User: The site I'm looking at is on YcgL domain-containing protein XOO0428, from Xanthomonas oryzae pv. oryzae. Its chemistry is mixed: greasy strand residues lie beside positively charged ones, with polar loops at the edge. A binder has to cover the oil without leaving the charges unpaired. Here are the target and a 93-residue minibinder to start from.
Target: MHAYVYKSQRKQDTFVYLATRDDFSGLPAEVQAQLAPFSFVLEVALTPERRLAQADVATVREALGKHGFYLQLPKTRVLAGECDYD
Starting binder: MSMLEKFLLKLVKPLVKKKNIDRILRDIDKAGEKLLETGSVRIFLRAMRRVGRKWPGVAVMLKYLMKELAKGRLTAADIIVHQRRVLEEIKSQ

In silico complex, binder last:
């Protein structure tokens, strides 16, 4: 299985993996409005053994199969369970 | 295309044969996989410099893109984005 990785130009450190190159139709319109435009970064083989720094590959593979996309948001650090409410 | 990409296109076009572009892009993608796997800009840049030793067009682009990265004007993923755009433009001409 291959994924096509895109970077949001609008929201920092935000990426979308697509099952089919340039096919954003699975992404809800509201999400596209917040994140578009996108820039294609690379194609990656998502073997079961692949490690990803900010995602579990099994979760990404499942989302691509079910929805055609996986949305990777930047990590939000919440110290001891508080503090990001804006 | 951005101003930087137009500048790079002029420098890179005489250094790259169209028949090699798919291999160059595959090598760039392999370096980009290190960014995805590790989250480390340092590991990614080391892999990308190895690609530049193989392909003069990549070495030239990295010279300018790494300066912009150091200035905070682009992210590590943008290094891949800009190179791909330049190379795909050459391929389409």
């Amino acid at each position: 299985m291959h994924a096509y990785v895109y970077k949001s130009q609008r929201k920092q450190d935000t990426f979308v993996y697509l099952a089919t190159r340039d096919d954003f139709s699975g992404l809800p319109a509201e999400v596209q409005a917040q994140l578009a435009p996108f820039s294609f970064v690379l194609e990656v083989a998502l073997t079961p053994e692949r490690r990803l720094a900010q995602a579990d590959v099994a979760t990404v593979r499942e989302a691509l199969g079910k929805h055609g996309f996986y949305l990777q948001l930047p990590k939000t650090r919440v110290l001891a369970g508080e503090c990001d409410y804006d | 295309m951005s101003m930087l990409e137009k500048f790079l296109l002029k420098l890179v076009k005489p250094l790259v044969k169209k028949k090699n572009i798919d291999r160059i892009l595959r090598d760039i993608d392999k370096a980009g996989e290190k960014l995805l796997e590790t989250g480390s800009v340092r590991i990614f840049l080391r892999a990308m410099r190895r690609v530049g030793r193989k392909w003069p067009g990549v070495a030239v682009m990295l010279k300018y893109l790494m300066k912009e990265l150091a200035k905070g004007r682009l992210t590590a993923a943008d290094i891949i984005v800009h190179q791909r755009r330049v190379l795909e433009e050459i391929k389409s001409q």
How does that binder meet the site?

Reply: With two helices. On helix 2, binder L36 packs against target L42 and V44, while binder E33 and E37 form salt bridges with target R50. On helix 5, binder D78 pairs with target K7, V81 packs on target S39 and V41, and R84 lies on target F40 and hydrogen-bonds to the backbone of target V41. All of this is computed, not measured: the structures are models, and every verdict on binding is a prediction drawn from them.

User: Take the centre of helix 2 first. Does the substitution L36W favour or disfavour binding?

Reply: It is predicted to favour binding, by a clear margin, so W36 joins the parent sequence. L36 touched target L42 and V44. W36 reaches target V5, F15, Y17, V41 and L42, and adds a hydrogen bond to Y17. The backbone bond to target A53 stays, but binder D29 and E33 lose their packing on L42 and V44. The likely gain is a broad aromatic surface over a greasy patch.

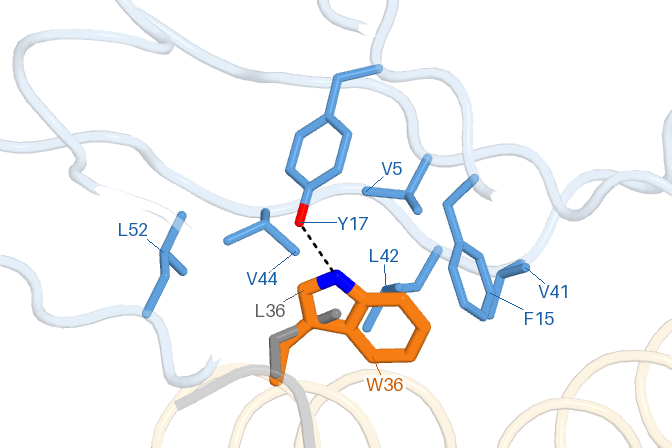
L36W, with the old side chain in gray, the new one in orange and target residues V5, F15, Y17, V41, L42, V44 and L52 in blue. Here and below, any dashes link polar atoms that lie close in one sampled model; the text follows the consensus of the predictions, so the two can differ.

User: Next, E33A, G39A and R85F together. Where does that variant stand relative to the parent sequence?

Reply: Far behind it, by prediction. In the parent sequence, E33 pairs with target R50, R85 hydrogen-bonds to target S39, and G39, in a loop, only grazes target A53. The model cannot place this variant reliably, so its new contacts can't be read. Alanine cannot pair with R50, which may contribute, but three changes came at once and none can be singled out.

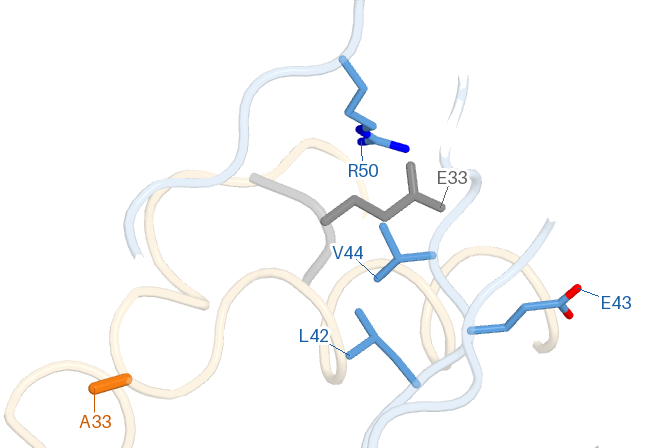
E33A, with the variant laid onto the earlier design's pose, near target L42, E43, V44 and R50.

User: If the designers chose E33D, W36R and R84K, would the binder hold the target more firmly?

Reply: No, much less firmly, according to the prediction. E33D and R84K keep their charges, while W36R puts a positive charge where an aromatic ring covered target V5, F15, Y17, V41 and L42. That looks like the harshest change, though this is an inference: the variant has no dependable modelled position, and the three substitutions are not separated.

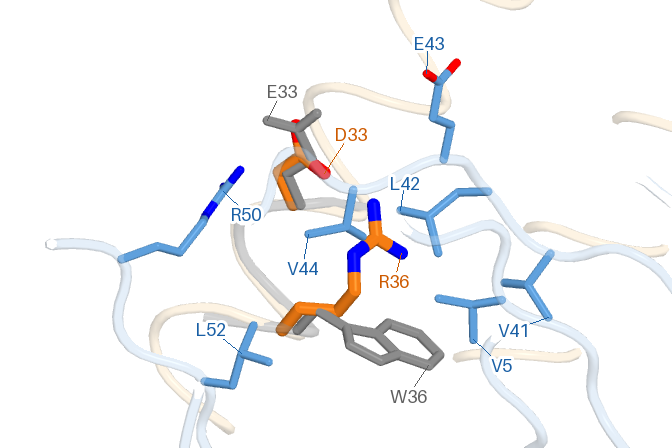
W36R and E33D, with the variant laid onto the earlier design's pose, near target V5, V41, L42, E43, V44, R50 and L52.

User: Now T75E, V81I and H82K. True or false: this variant binds less tightly than the parent sequence?

Reply: False; it is predicted to bind more tightly, and all three changes are carried forward. T75 made only slight contact with target K7 and D13. E75 packs on target K7 and Q12, forms a salt bridge with K7 and hydrogen-bonds to the backbone of D13, despite sitting near that residue's like charge. I81 keeps V81's contacts with target S39 and V41 and adds K7. Position 82 has no steady contact before or after. Residue 75 changes most at the interface, but the gain belongs to the set.

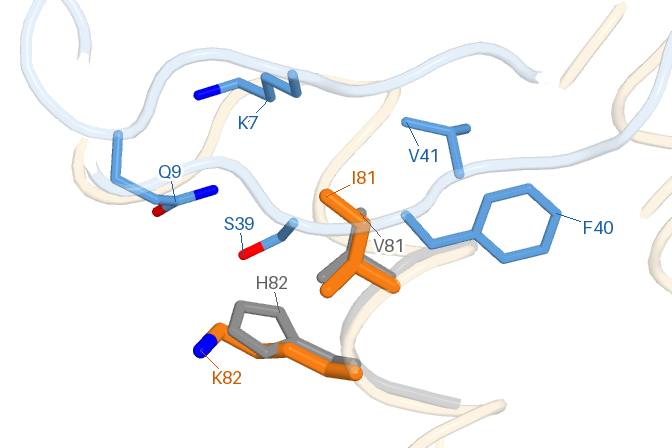
V81I and H82K, near target K7, Q9, S39, F40 and V41.

User: Does R85L, on helix 5, favour binding or disfavour it?

Reply: Neither; the prediction is about level, and the parent sequence keeps R85. The arginine's hydrogen bond to target S39 disappears, and L85 makes no steady contact in its place. That bond probably contributes little to the predicted binding.

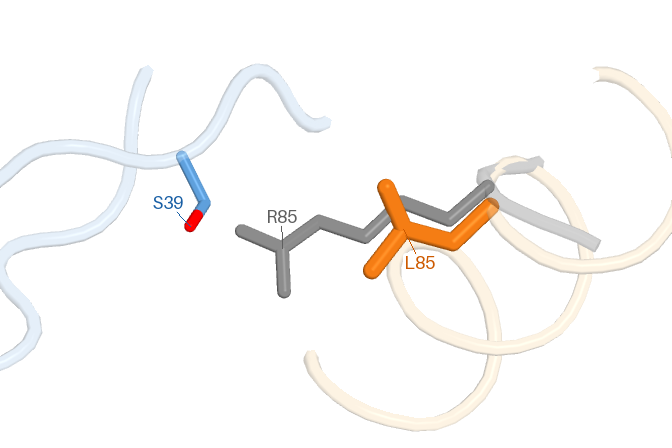
R85L, near target S39.

User: And I81L, same helix: ahead of the parent sequence or behind?

Reply: Behind, in the prediction, so I81 stays. Both side chains pack on target K7, S39 and V41, so the contacts don't explain the loss. Leucine has the same size and greasiness as isoleucine but branches at a different point, so shape may matter here.

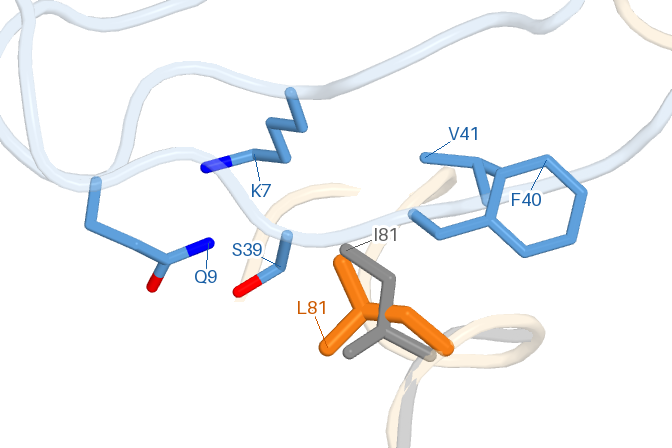
I81L, near target K7, Q9, S39, F40 and V41.

User: Would E75H give a firmer hold?

Reply: No, about as firm as before, by prediction; E75 is kept. H75 loses the salt bridge with target K7 but still packs on it, adds F15, and hydrogen-bonds to D13. Elsewhere, binder E37 regains a backbone bond to target A53 and loses its salt bridge with R50. Keeping a polar link to D13 may be what makes histidine an adequate stand-in.

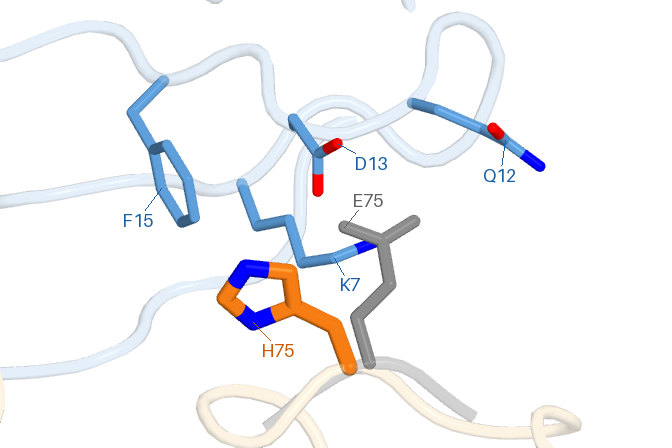
E75H, near target K7, Q12, D13 and F15.

User: True or false: R84E binds less tightly than the parent sequence?

Reply: True, and the predicted drop is large. R84 packs on target F40 and its side chain hydrogen-bonds to the backbone of V41. E84 loses both and just skims V41. The shorter, oppositely charged side chain apparently cannot do arginine's job.

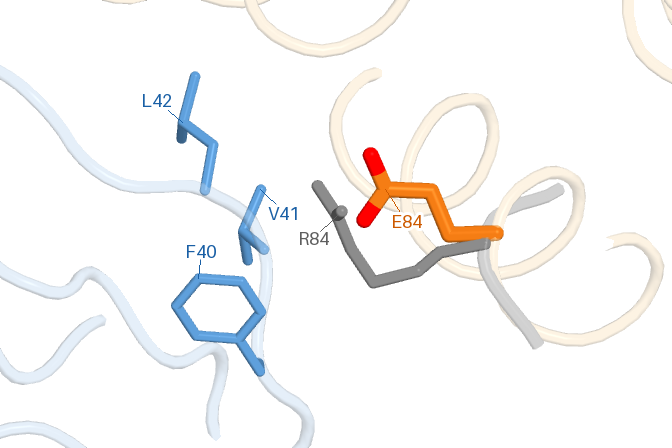
R84E, near target F40, V41 and L42.

User: Back to position 85. Does R85N, which stays polar, favour binding?

Reply: It is predicted neither to favour nor to disfavour it, and R85 remains. N85 loses the hydrogen bond to target S39 and finds no steady contact. As with leucine, giving up that bond seems to cost little.

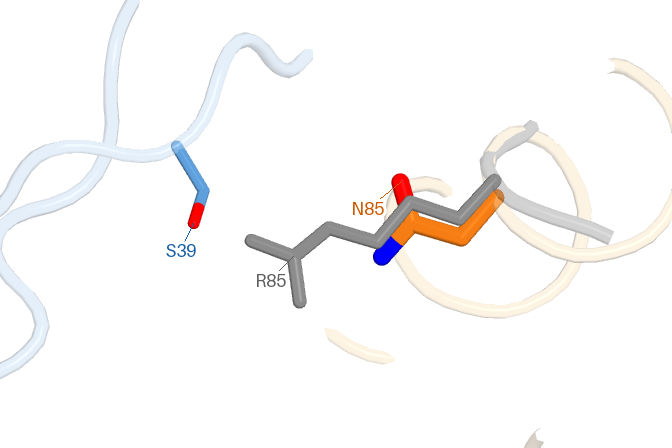
R85N, near target S39.

User: What about W36L, which restores the original residue beside E75, I81 and K82? Where does it stand?

Reply: Ahead of the parent sequence, by a clear predicted margin, so L36 returns and the other three changes stay. The tryptophan's contacts with target V5, F15, Y17 and V41 go. L36 packs on L42 and V44, D29 again touches L42, E33 touches V44, and E37 recovers its backbone bond to A53. The smaller side chain may leave room for those neighbours. Since the opposite swap helped earlier, the preference seems to depend on the surrounding sequence.

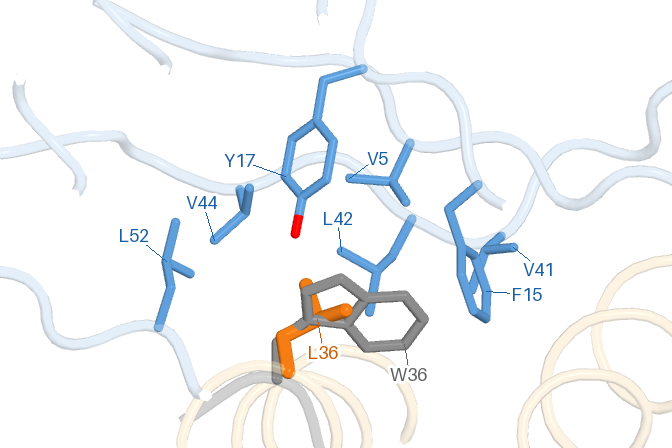
W36L, near target V5, F15, Y17, V41, L42, V44 and L52.

User: Would E33L, E75D and D78N together hold the target more firmly?

Reply: No, far less firmly, by prediction. L33 still packs on target V44 but drops the salt bridge with R50. D75 keeps its pairing with K7 but loses Q12 and the bond to D13's backbone. N78 swaps its salt bridge with K7 for a hydrogen bond to Q9. Lost charge pairing is a plausible cause, though the blame can't be divided among the three.

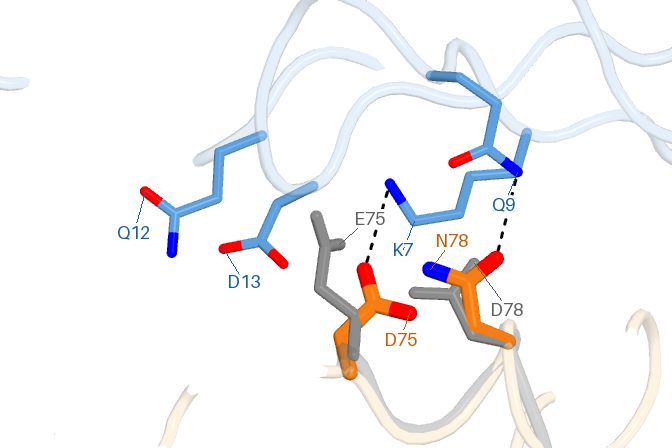
E75D and D78N, near target K7, Q9, Q12 and D13.

User: True or false: E75T alone binds less tightly than the parent sequence?

Reply: True, it is predicted to bind less tightly. T75 packs on target K7 but has neither the salt bridge nor the bond to D13, and nearby contacts with L42 and V41 slip too. Threonine is probably too short to reach the loop, whereas histidine, which kept a bond to D13, came out level.

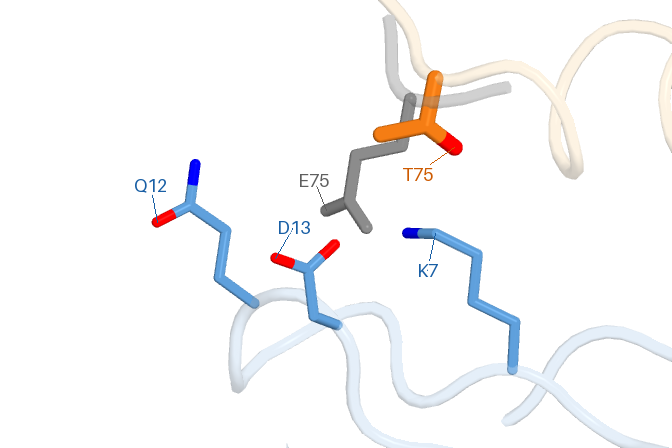
E75T, near target K7, Q12 and D13.

User: Does L36E favour or disfavour binding?

Reply: It strongly disfavours binding, by prediction. E36 gains a hydrogen bond to target Y17 and keeps L42 and the backbone bond to A53, but loses V44. D29 and E33 lose their packing as well. A negative charge is likely a poor substitute for a greasy side chain here.

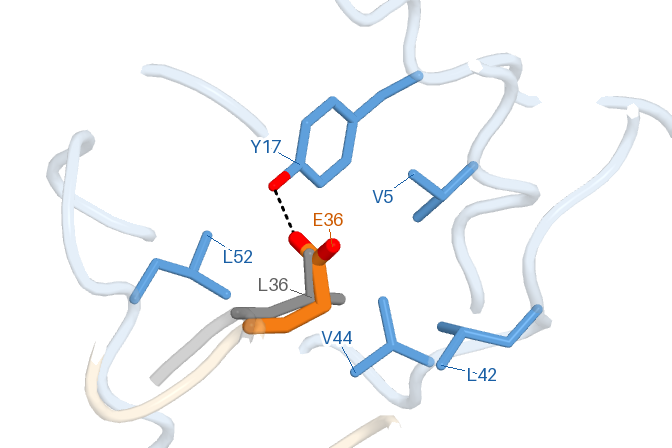
L36E, near target V5, Y17, L42, V44 and L52.

User: Where does A77Q, on helix 5, stand?

Reply: Behind the parent sequence, in the prediction. Q77 packs on target F15 and V41 just as A77 does; the only listed loss is D29's distant contact with L42. The contacts explain little, though a larger, polar side chain may sit less comfortably against those two greasy residues.

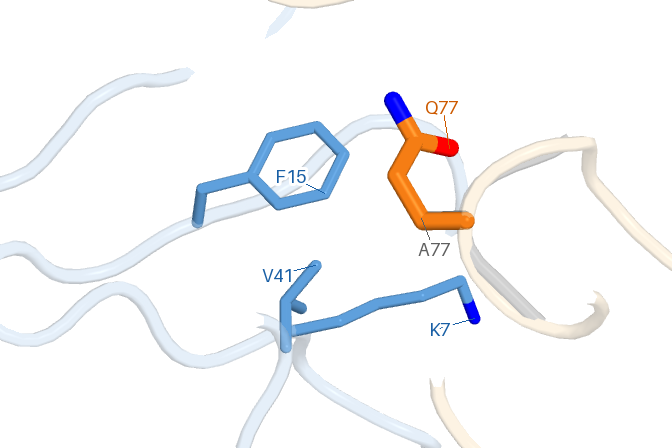
A77Q, near target K7, F15 and V41.

User: Would E37P tighten the hold?

Reply: No, the predicted hold is far weaker. E37's salt bridge with target R50 and backbone bond to A53 both vanish. P37 packs on Y17 and its backbone bonds to Q72 instead, while L36 leaves L42, V44 and A53 for F15. Proline tends to disrupt helices, which may explain so broad a shift.

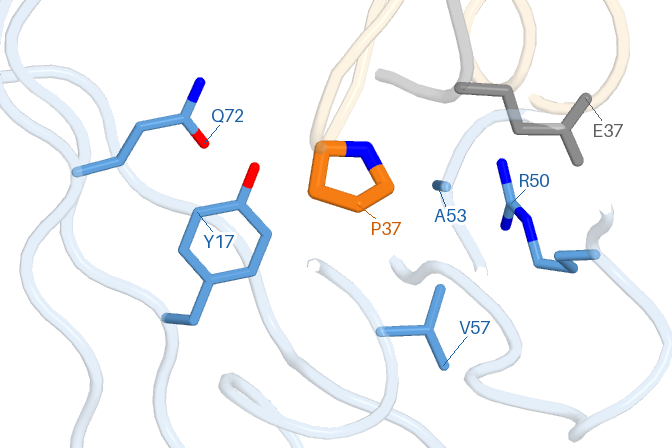
E37P, with the old binder laid onto the new pose, near target Y17, R50, A53, V57 and Q72.

User: True or false: R85V binds less tightly than the parent sequence?

Reply: False; predicted binding is roughly equal, and R85 stays. V85 has no steady contact with the target, so once more the hydrogen bond to S39 appears dispensable.

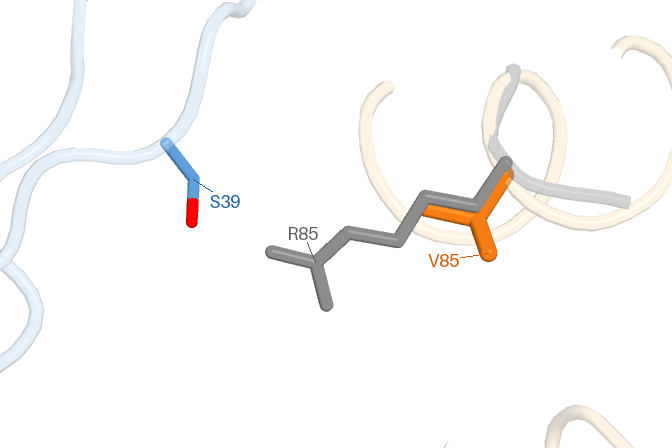
R85V, near target S39.

User: Does R84M, greasy but still long, favour binding?

Reply: No, it is predicted to disfavour binding heavily. M84 packs on target F40 and V41, so greasy contact survives. What goes is the hydrogen bond to V41's backbone, along with A77's touch on V41. Packing alone seems not to replace arginine's polar contact.

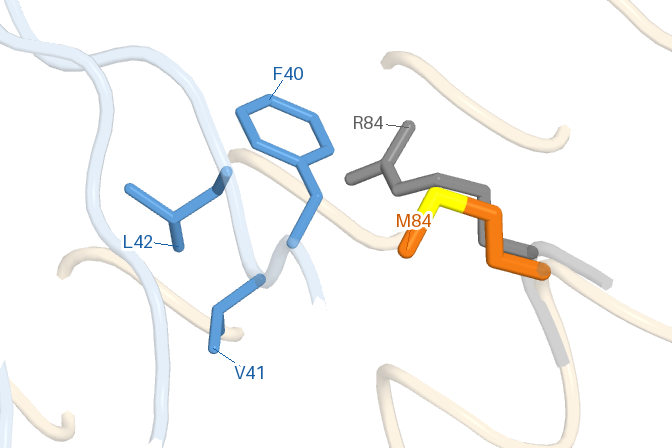
R84M, near target F40, V41 and L42.

User: And T38I, E75Y and A77D together: ahead or behind?

Reply: Far behind the parent sequence, by prediction. T38 had little contact with target A53, E75 held K7 and the D13 loop, and A77 packed on F15 and V41. The variant's modelled placement is too uncertain to yield contacts. A charge at 77, facing greasy residues, may hurt, but the three changes cannot be told apart.

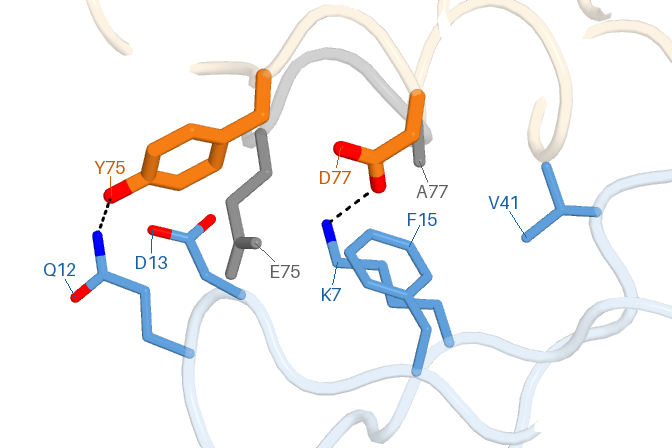
E75Y and A77D, near target K7, Q12, D13, F15 and V41.

User: So which sequence comes out best overall?

Reply: The one with L36, E75, I81 and K82, which differs from the starting binder by T75E, V81I and H82K. It is predicted to bind far better than that start.
Best design: MSMLEKFLLKLVKPLVKKKNIDRILRDIDKAGEKLLETGSVRIFLRAMRRVGRKWPGVAVMLKYLMKELAKGRLEAADIIIKQRRVLEEIKSQ

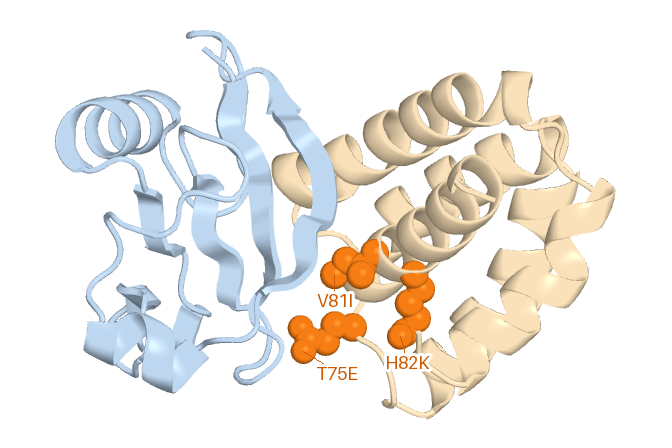
The whole final complex, with the target in pale blue, the binder in pale orange and the changed side chains as orange spheres.

User: What does this target want from a binder, then?

Reply: On helix 2, the predictions favor a greasy residue at 36, over target L42 and V44. Leucine and tryptophan each did well in different backgrounds; glutamate did badly. Keep E37, which pairs with target R50, and avoid proline there. E33 pairs with R50 too, but it changed only within losing groups, so its importance is suspected, not isolated.

On helix 5, they favor arginine at 84, because neither glutamate nor methionine replaces it. Isoleucine beats leucine at 81, and alanine beats glutamine at 77, where small and greasy looks safest. At 75, choose a side chain that reaches target K7 and D13: glutamate and histidine come out level, threonine worse. D78 pairs with K7, but its one substitution came in a group, so keep it with that doubt in mind. Position 85 is free to vary among arginine, leucine, asparagine and valine. The effect of K82 alone remains unknown.